# Mutating an antibody Fv against the copper chaperone CopZ

The target is the bacterial copper chaperone CopZ.

Target sequence: MKTSEIKIKGMSCNHCVASIQKALSALEGVKSVDVSLENEMATVEYDEAKTEESIFKNVIDDIGFEAV

Starting Fv, numbered sequentially along each chain: VH: EVQLVESGPALVKPTQTLTLTCSFSGFSVTNSLTGDSWIRQPPGKALEWLALIEDIDGKDYITYSSSLKTRLTISKDTSKSQVVLTMTNMDPVDTATYYCARLERLILGGGTLLSLWGRGTLVTVSS VL: QPVLTQPPSASGTPGQRVTISCSGSSSNIGRRPVSWYQQVPGTAPKLLIYGKNKRASGVPDRFSGSKSATSASLAISGLQSEDEADYYCAAGDSRLPHEVVFGGGTKLTVL

Here is the predicted structure of the unmutated complex.
């Protein structure tokens, strides 16, 4: 199990948080997701044998935000 | 494959309320964060986004264009596989082709359904 | 005026490379991915580019997007007559949460 902290540009409301939370939580190998509007960050706990941080960044970009 | 078809009146008189229905067929998208949106395009002019309705974990999130929000209502009827847009107090400047579109904010497995559009329906506002 | 600014027209000859610009601000293009749509006259728009400049399914690789600071660009290489269409950029805006903002559109003529 690894943890990634991903900075997110363009996140400005609770709807944004809900979108990102759901999108990342649906990915195979993701155990938990915490999205902080205040810190502009997603914290993802995941099985590194099944997924990786680059997949999380791509999902965030695809749903209309910008992962840093 | 999801198909979207807009339906509603082709002609509306000024001050009347427009009701447009977007009907889905072949609905097989099960990924969360799908949304349904309305966009319009006056003849010869640019696209203008109107509204979004999106289901996240059983809760509907609704957003309207800031400039039109007092005139717009979007709702969905999942039993009929429909999304409905209502726009009050129609005026000749509202003459446009109205599109519904599916905005998928989540891509799993590499496919993209971020912008599936209906063919559009022309609504003319005239006395 | 649209929040995202595009030139109203562009042109090129078959085989050339054409670029279409989209100018925005730090609250939209500076913070959010840019999407591009093609609209052939008389038809509904079609998604070309999304996310981190990915091409939508079935879009030829001669279409590409790029983004820098508060500006984005759609490039079409090897221009073909069927590329004659209107092109729209779109983005979210952190000041207008969950709204989609379209550019004013660019009419591309293939000479």
């Amino acid at each position: 199990m690894k943890t990634s902290e991903i900075k997110i540009k363009g996140m400005s409301c609770n709807h944004c948080v809900a979108s990102i939370q759901k999108a990342l939580s649906a990915l195979e190998g993701v155990k938990s997701v915490d999205v902080s509007l205040e810190n502009e960050m997603a914290t993802v706990e995941y099985d590194e044998a099944k997924t990786e941080e680059s997949i999380f960044k791509n999902v965030i970009d695809d749903i209309g935000f910008e992962a840093v | 494959e999801v198909q979207l078809v807009e339906s509603g009146p082709a002609l509306v008189k000024p001050t009347q309320t427009l009701t447009l229905t977007c009907s889905f067929s072949g609905f097989s998208v099960t990924n969360s964060l799908t949304g349904d949106s309305w966009i319009r395009q006056p003849p010869g002019k640019a696209l203008e986004w109107l509204a979004l309705i999106e289901d996240i974990d059983g809760k509907d999130y609704i957003t309207y264009s800031s400039s039109l929000k007092t005139r717009l209502t979007i709702s969905k009827d999942t039993s009929k596989s429909q999304v409905v847009l209502t726009m009050t107090n129609m005026d000749p400047v509202d003459t446009a082709t109205y599109y519904c579109a599916r905005l998928e904010r989540l891509i799993l497995g590499g496919g993209t359904l971020l912008s599936l559009w209906g063919r559009g329906t022309l609504v003319t506002v005239s006395s | 005026q649209p929040v995202l600014t595009q030139p109203p027209s562009a042109s090129g000859t078959p085989g050339q490379r054409v670029t279409i610009s989209c100018s925005g601000s730090s609250s939209n293009i500076g913070r959010r991915p840019v999407s591009w749509y093609q609209q052939v006259p008389g038809t509904a728009p079609k998604l070309l580019i999304y996310g981190k400049n990915k091409r939508a399914s079935g879009v030829p690789d001669r279409f590409s997007g790029s983004k820098s600071a508060t500006s984005a660009s759609l490039a079409i290489s090897g221009l073909q007559s069927e590329d004659e269409a209107d092109y729209y950029c779109a983005a979210g805006d952190s000041r207008l949460p969950h709204e989609v903002v379209f550019g004013g559109g660019t009419k591309l003529t293939v000479l």

Nothing here was measured, and every structure and effect is a prediction.

## Step 1: light-chain P97M

Light-chain P97M, in CDR-L3, was predicted to be harmful. It replaced a rigid proline with a long, flexible hydrophobic side chain. Neither the starting design nor the mutant could be placed reliably on CopZ, so no contact accounted for the difference. The starting design remained the parent.

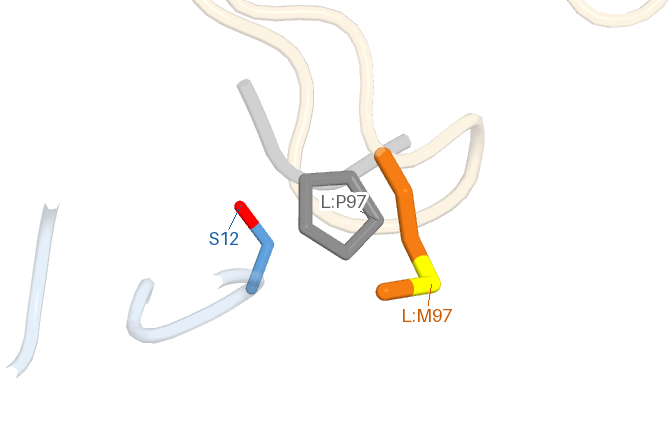
Light-chain P97M near target S12, with the parent overlaid on the mutant's pose; in close-ups the old side chain is gray, the new one orange and target residues blue. The close-ups each come from a single predicted structure, whose polar contacts are dashed; only those that persist from model to model count as bonds in the text.

## Step 2: heavy-chain Y61F and light-chain R32G

Heavy-chain Y61F and light-chain R32G together came out behind in the prediction. The first removed a hydroxyl from CDR-H2, and the second stripped a positively charged side chain from CDR-L1. With the binding geometry still uncertain, the loss could not be assigned to either, and both were dropped.

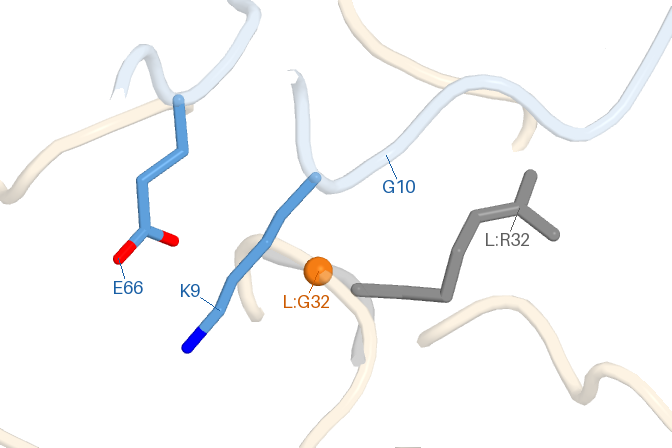
Light-chain R32G with target K9, G10 and E66, the parent overlaid on the mutant's pose.

## Step 3: light-chain R31A

Light-chain R31A was predicted to be neutral. Trimming this CDR-L1 arginine to a methyl group left the Fv as poorly placed as before, which said little about the arginine's value in a formed interface. The parent kept R31.

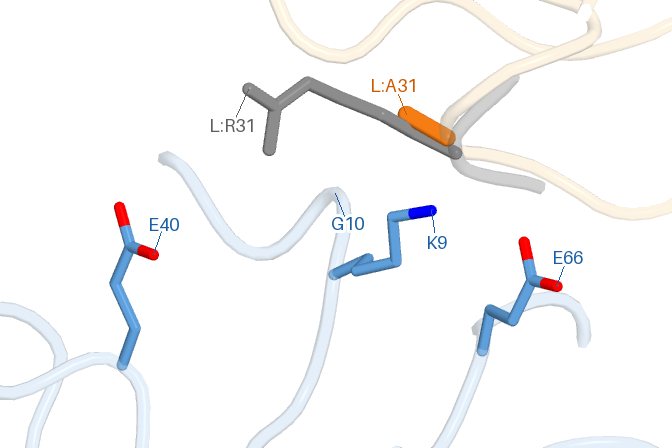
Light-chain R31A with target K9, G10, E40 and E66.

## Step 4: heavy-chain L33P, Y61H and L106Y

Predicted affinity fell with heavy-chain L33P, Y61H and L106Y. These put a backbone-restricting proline in CDR-H1, a smaller and more polar ring in CDR-H2, and a bulky aromatic in CDR-H3. No dependable contacts emerged to separate their effects, and none was kept.

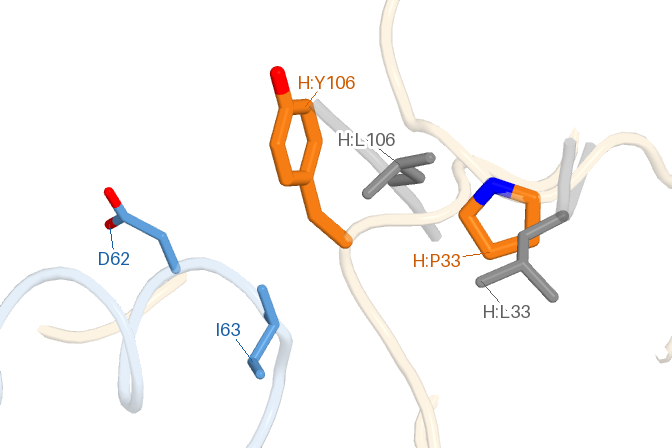
Heavy-chain L106Y and L33P with target D62 and I63, the parent overlaid on the mutant's pose.

## Step 5: heavy-chain S32Y and Y61H, light-chain G51D

The combination of heavy-chain S32Y and Y61H with light-chain G51D was predicted to be deleterious. Alongside the CDR-H2 histidine, it added bulk to CDR-H1 and a negative charge to CDR-L2. The model again failed to settle on a binding mode, leaving the cause unknown and the parent unchanged.

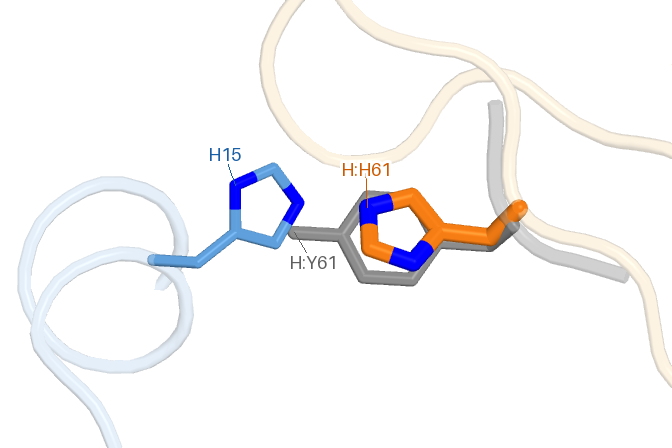
Heavy-chain Y61H beside target H15, the parent overlaid on the mutant's pose.

## Step 6: heavy-chain D57H and Y61G

Heavy-chain D57H with Y61G came out behind the parent in the prediction and was discarded. CDR-H2 lost both a carboxylate and an aromatic ring, and the docking stayed unresolved. Every variant that altered Y61 had scored below the parent, but each carried other mutations, so the tyrosine's importance was only suggested.

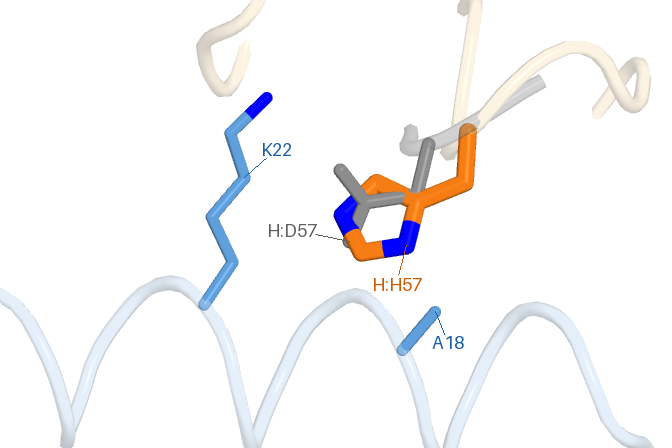
Heavy-chain D57H with target A18 and K22, the parent overlaid on the mutant's pose.

## Step 7: light-chain R32N and H98E

With light-chain R32N and H98E, predicted affinity dropped. Removing a CDR-L1 cation and adding a CDR-L3 anion made the light chain more negative. That might suit an acidic protein like CopZ poorly, although there was no trustworthy complex in which to check. The pair was set aside.

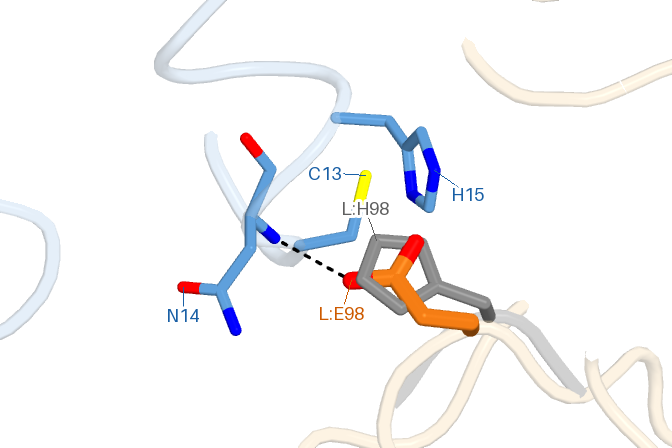
Light-chain H98E with target C13, N14 and H15, the parent overlaid on the mutant's pose.

## Step 8: heavy-chain E54Y

On its own, heavy-chain E54Y was predicted to be harmful. The comparison favored the CDR-H2 glutamate over a large, uncharged ring, but with both poses in doubt it could not show why. E54 stayed.

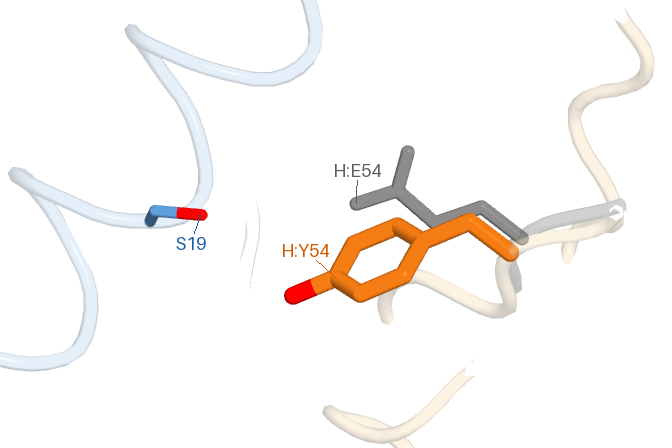
Heavy-chain E54Y near target S19, the parent overlaid on the mutant's pose.

## Step 9: light-chain P33A

Light-chain P33A was predicted to be harmless, though it brought no gain. Alanine should loosen the CDR-L1 backbone relative to proline, yet the Fv still found no well-defined position on the target. The starting design continued as the parent.

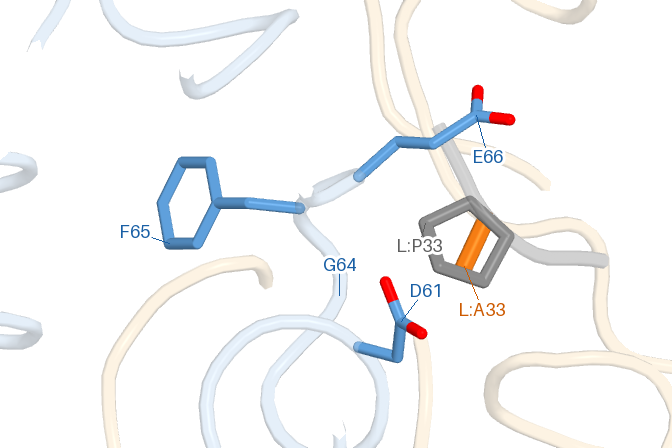
Light-chain P33A with target D61, G64, F65 and E66.

## Step 10: light-chain K52L and H98F

Predicted affinity rose sharply with light-chain K52L and H98F, and this double mutant became the parent. Where the earlier designs had no convincing orientation, this one docked in a defined way. Light-chain F98, in CDR-L3, rested against target H15 and C16 in a helix and F65 in a loop. Light-chain L52, in CDR-L2, made no consistent contact with CopZ.

Phenylalanine is more hydrophobic than histidine and has no ring nitrogens needing hydrogen-bond partners, so it plausibly suited this patch of rings and sulfur. That made H98F the easier mutation to rationalize, but neither was tested alone, and an indirect contribution from K52L remained possible.

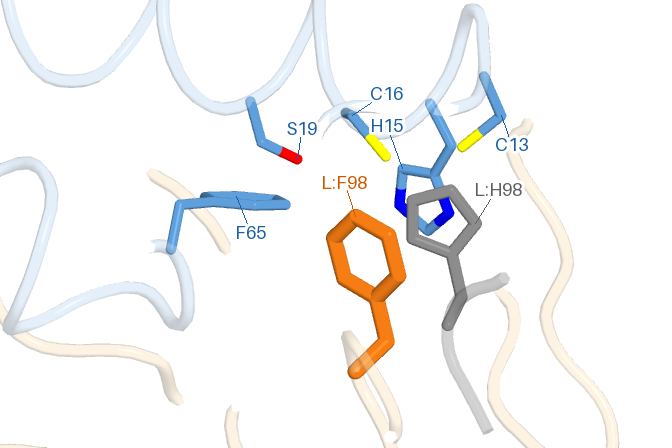
Light-chain H98F with target C13, H15, C16, S19 and F65.

## Step 11: light-chain R32N and F98E

Light-chain R32N with F98E came out far behind in the prediction and was rejected. In the parent, light-chain R32 hydrogen-bonded to the backbone of target D61 and D62 and lay against G64, while light-chain F98 covered target H15, C16 and F65. The mutant lost its defined pose altogether.

Asparagine probably lacked the reach and charge to hold those backbone carbonyls, and glutamate would have brought a charge to a largely nonpolar patch. Either could have done the damage. Light-chain L52 was still present, so it was not enough to sustain the modelled complex through these changes.

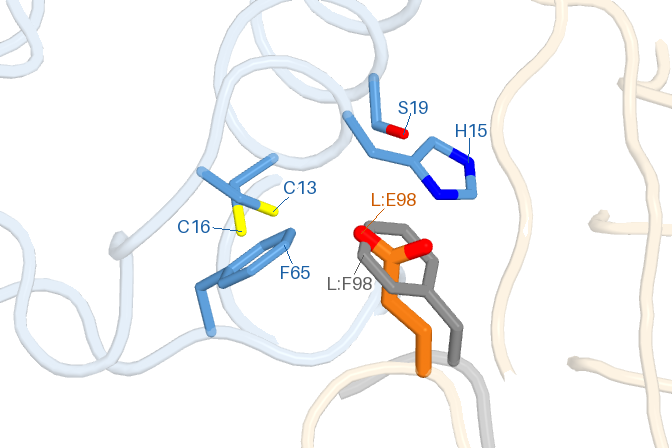
Light-chain F98E with target C13, H15, C16, S19 and F65, the mutant overlaid on the parent's pose.

## Step 12: heavy-chain L33Y

Heavy-chain L33Y left predicted affinity about level. The CDR-H1 leucine had nestled against target S19, K22 and I63. Tyrosine kept the K22 contact and formed hydrogen bonds to the backbone of target S19 and A23, but no longer touched I63.

Elsewhere, heavy-chain R105 lost its hydrogen bonds to target S19 and the I63 backbone, and heavy-chain I107 came away from target V59. The gains and losses appeared to cancel, a reason to inspect the whole interface after adding a larger residue. The parent kept leucine.

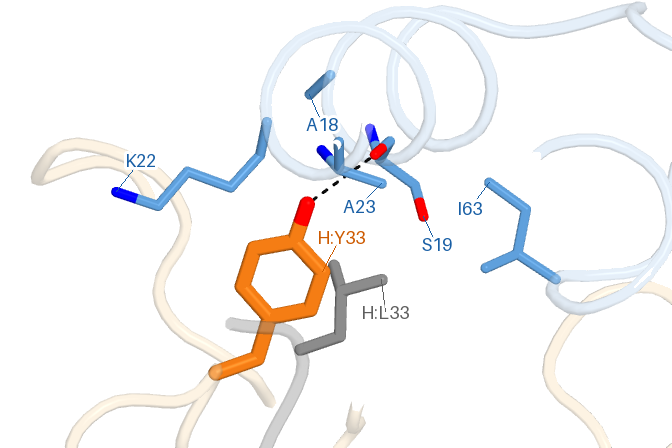
Heavy-chain L33Y with target A18, S19, K22, A23 and I63.

## Step 13: heavy-chain L106N and light-chain R32D

Heavy-chain L106N and light-chain R32D were predicted to be strongly deleterious, and neither was retained. L106, in CDR-H3, had only grazed target D62, whereas light-chain R32 had bonded to the backbone of target D61 and D62. With both replaced, the Fv no longer docked reliably.

Aspartate cannot donate those hydrogen bonds and would probably be repelled by the two target carboxylates. Charge reversal was therefore a reasonable suspect, and it fitted the other losses involving R32, although that position was never changed alone.

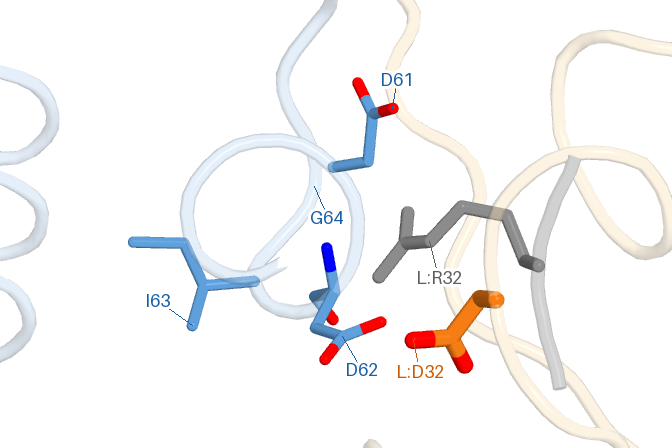
Light-chain R32D with target D61, D62, I63 and G64, the mutant overlaid on the parent's pose.

## Step 14: heavy-chain L108Y

The prediction for heavy-chain L108Y was neutral. The CDR-H3 leucine had leaned on target V59 while its backbone hydrogen-bonded to target D62. Tyrosine gave up the V59 contact but preserved the bond, suggesting that the main chain mattered more here than the leucine side chain. The mutation was not carried forward.

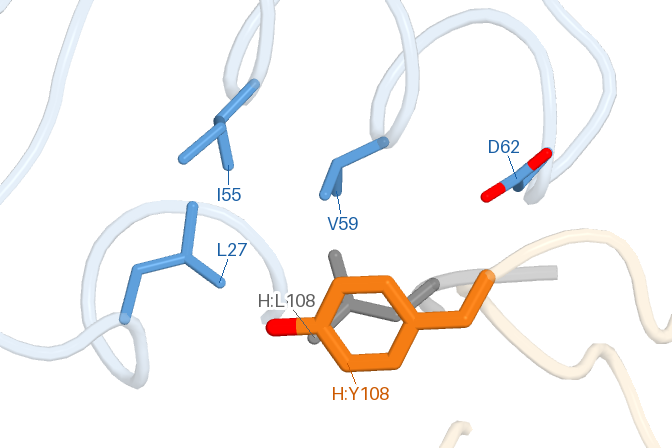
Heavy-chain L108Y with target L27, I55, V59 and D62.

## Step 15: heavy-chain G109N

Heavy-chain G109N was predicted to be beneficial and joined the parent. The CDR-H3 glycine had offered only a backbone hydrogen bond to target D62. Asparagine kept it and added a hydrogen bond to target N58, a natural pairing since amides can both donate and accept.

Other contacts appeared too. Heavy-chain R105 settled against target I63, and light-chain R31 and R32 bonded to the backbone of target A67 and F65, respectively. The benefit may thus have come partly from better seating of the whole Fv.

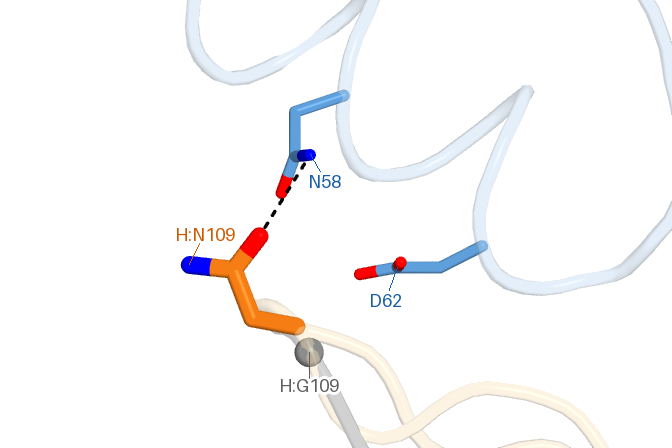
Heavy-chain G109N with target N58 and D62.

## Step 16: heavy-chain I107G, L108R and L113F

Heavy-chain I107G, L108R and L113F, all in CDR-H3, came out ahead in the prediction and were kept. I107 had contacted target V59, whereas glycine only brushed N58, V59, D62 and I63. R108 retained the backbone hydrogen bond to target D62, added one to N58, and laid its side chain against L27. Position 113 had no persistent target contact as either leucine or phenylalanine.

Light-chain R32 and S94 gained packing with target D61 and E66, respectively. Meanwhile, heavy-chain I56 lost contact with target S19, and light-chain R31 lost its salt bridge to E66. Glycine may have let the loop sit closer to the helix, with arginine's long side chain reaching L27, but the three mutations could not be credited separately.

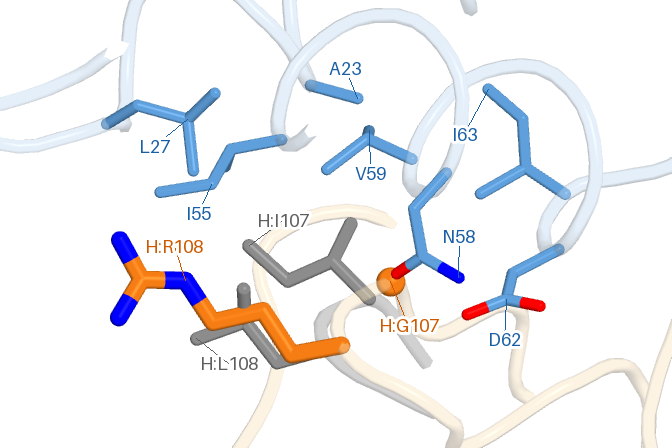
Heavy-chain L108R and I107G with target A23, L27, I55, N58, V59, D62 and I63.

## The final design

The best design overall came from step 16. It carried light-chain K52L and H98F plus heavy-chain I107G, L108R, G109N and L113F. It was far ahead of the start in the prediction, with a confidently modelled interface.

Final Fv: VH: EVQLVESGPALVKPTQTLTLTCSFSGFSVTNSLTGDSWIRQPPGKALEWLALIEDIDGKDYITYSSSLKTRLTISKDTSKSQVVLTMTNMDPVDTATYYCARLERLGRNGGTFLSLWGRGTLVTVSS VL: QPVLTQPPSASGTPGQRVTISCSGSSSNIGRRPVSWYQQVPGTAPKLLIYGLNKRASGVPDRFSGSKSATSASLAISGLQSEDEADYYCAAGDSRLPFEVVFGGGTKLTVL

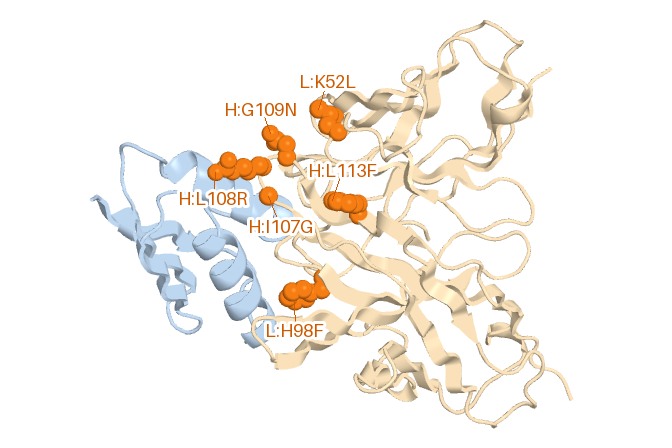
The whole final complex, with CopZ pale blue, the Fv pale orange and side chains differing from the start as orange spheres.

## What CopZ wants from a binder

The predictions favored a hydrophobic ring at light-chain 98, covering target C13, H15, C16 and F65, with light-chain P97 and S94 also against F65. Nearby, they favored long, positive hydrogen-bond donors. Light-chain R32 held the backbone of target D61 and F65, and light-chain R31 formed a salt bridge with D61.

Along the target helix bearing H15, the modelled interface mixed polar partners with packing. Heavy-chain E54 and framework T63 hydrogen-bonded to H15, and heavy-chain D57 paired with target K22. Heavy-chain L33, I56 and Y61 supplied hydrophobic and aromatic surface, while R105 bridged target S19 and the I63 backbone.

At target N58 and D62, the predictions favored main-chain hydrogen bonds from CDR-H3, with glycine, arginine and asparagine at heavy-chain 107 to 109. The N109 bond to N58 did not persist in the final model, but its backbone bond to D62 did.

The predictions argued against acidic residues at light-chain 32 and 98, and against replacing heavy-chain Y61, though that evidence came from combined mutations. Heavy-chain E54Y and light-chain P97M were each disfavored alone, before any defined pose existed. Tyrosine at heavy-chain 33 or 108 brought no predicted gain, so extra bulk was not enough by itself.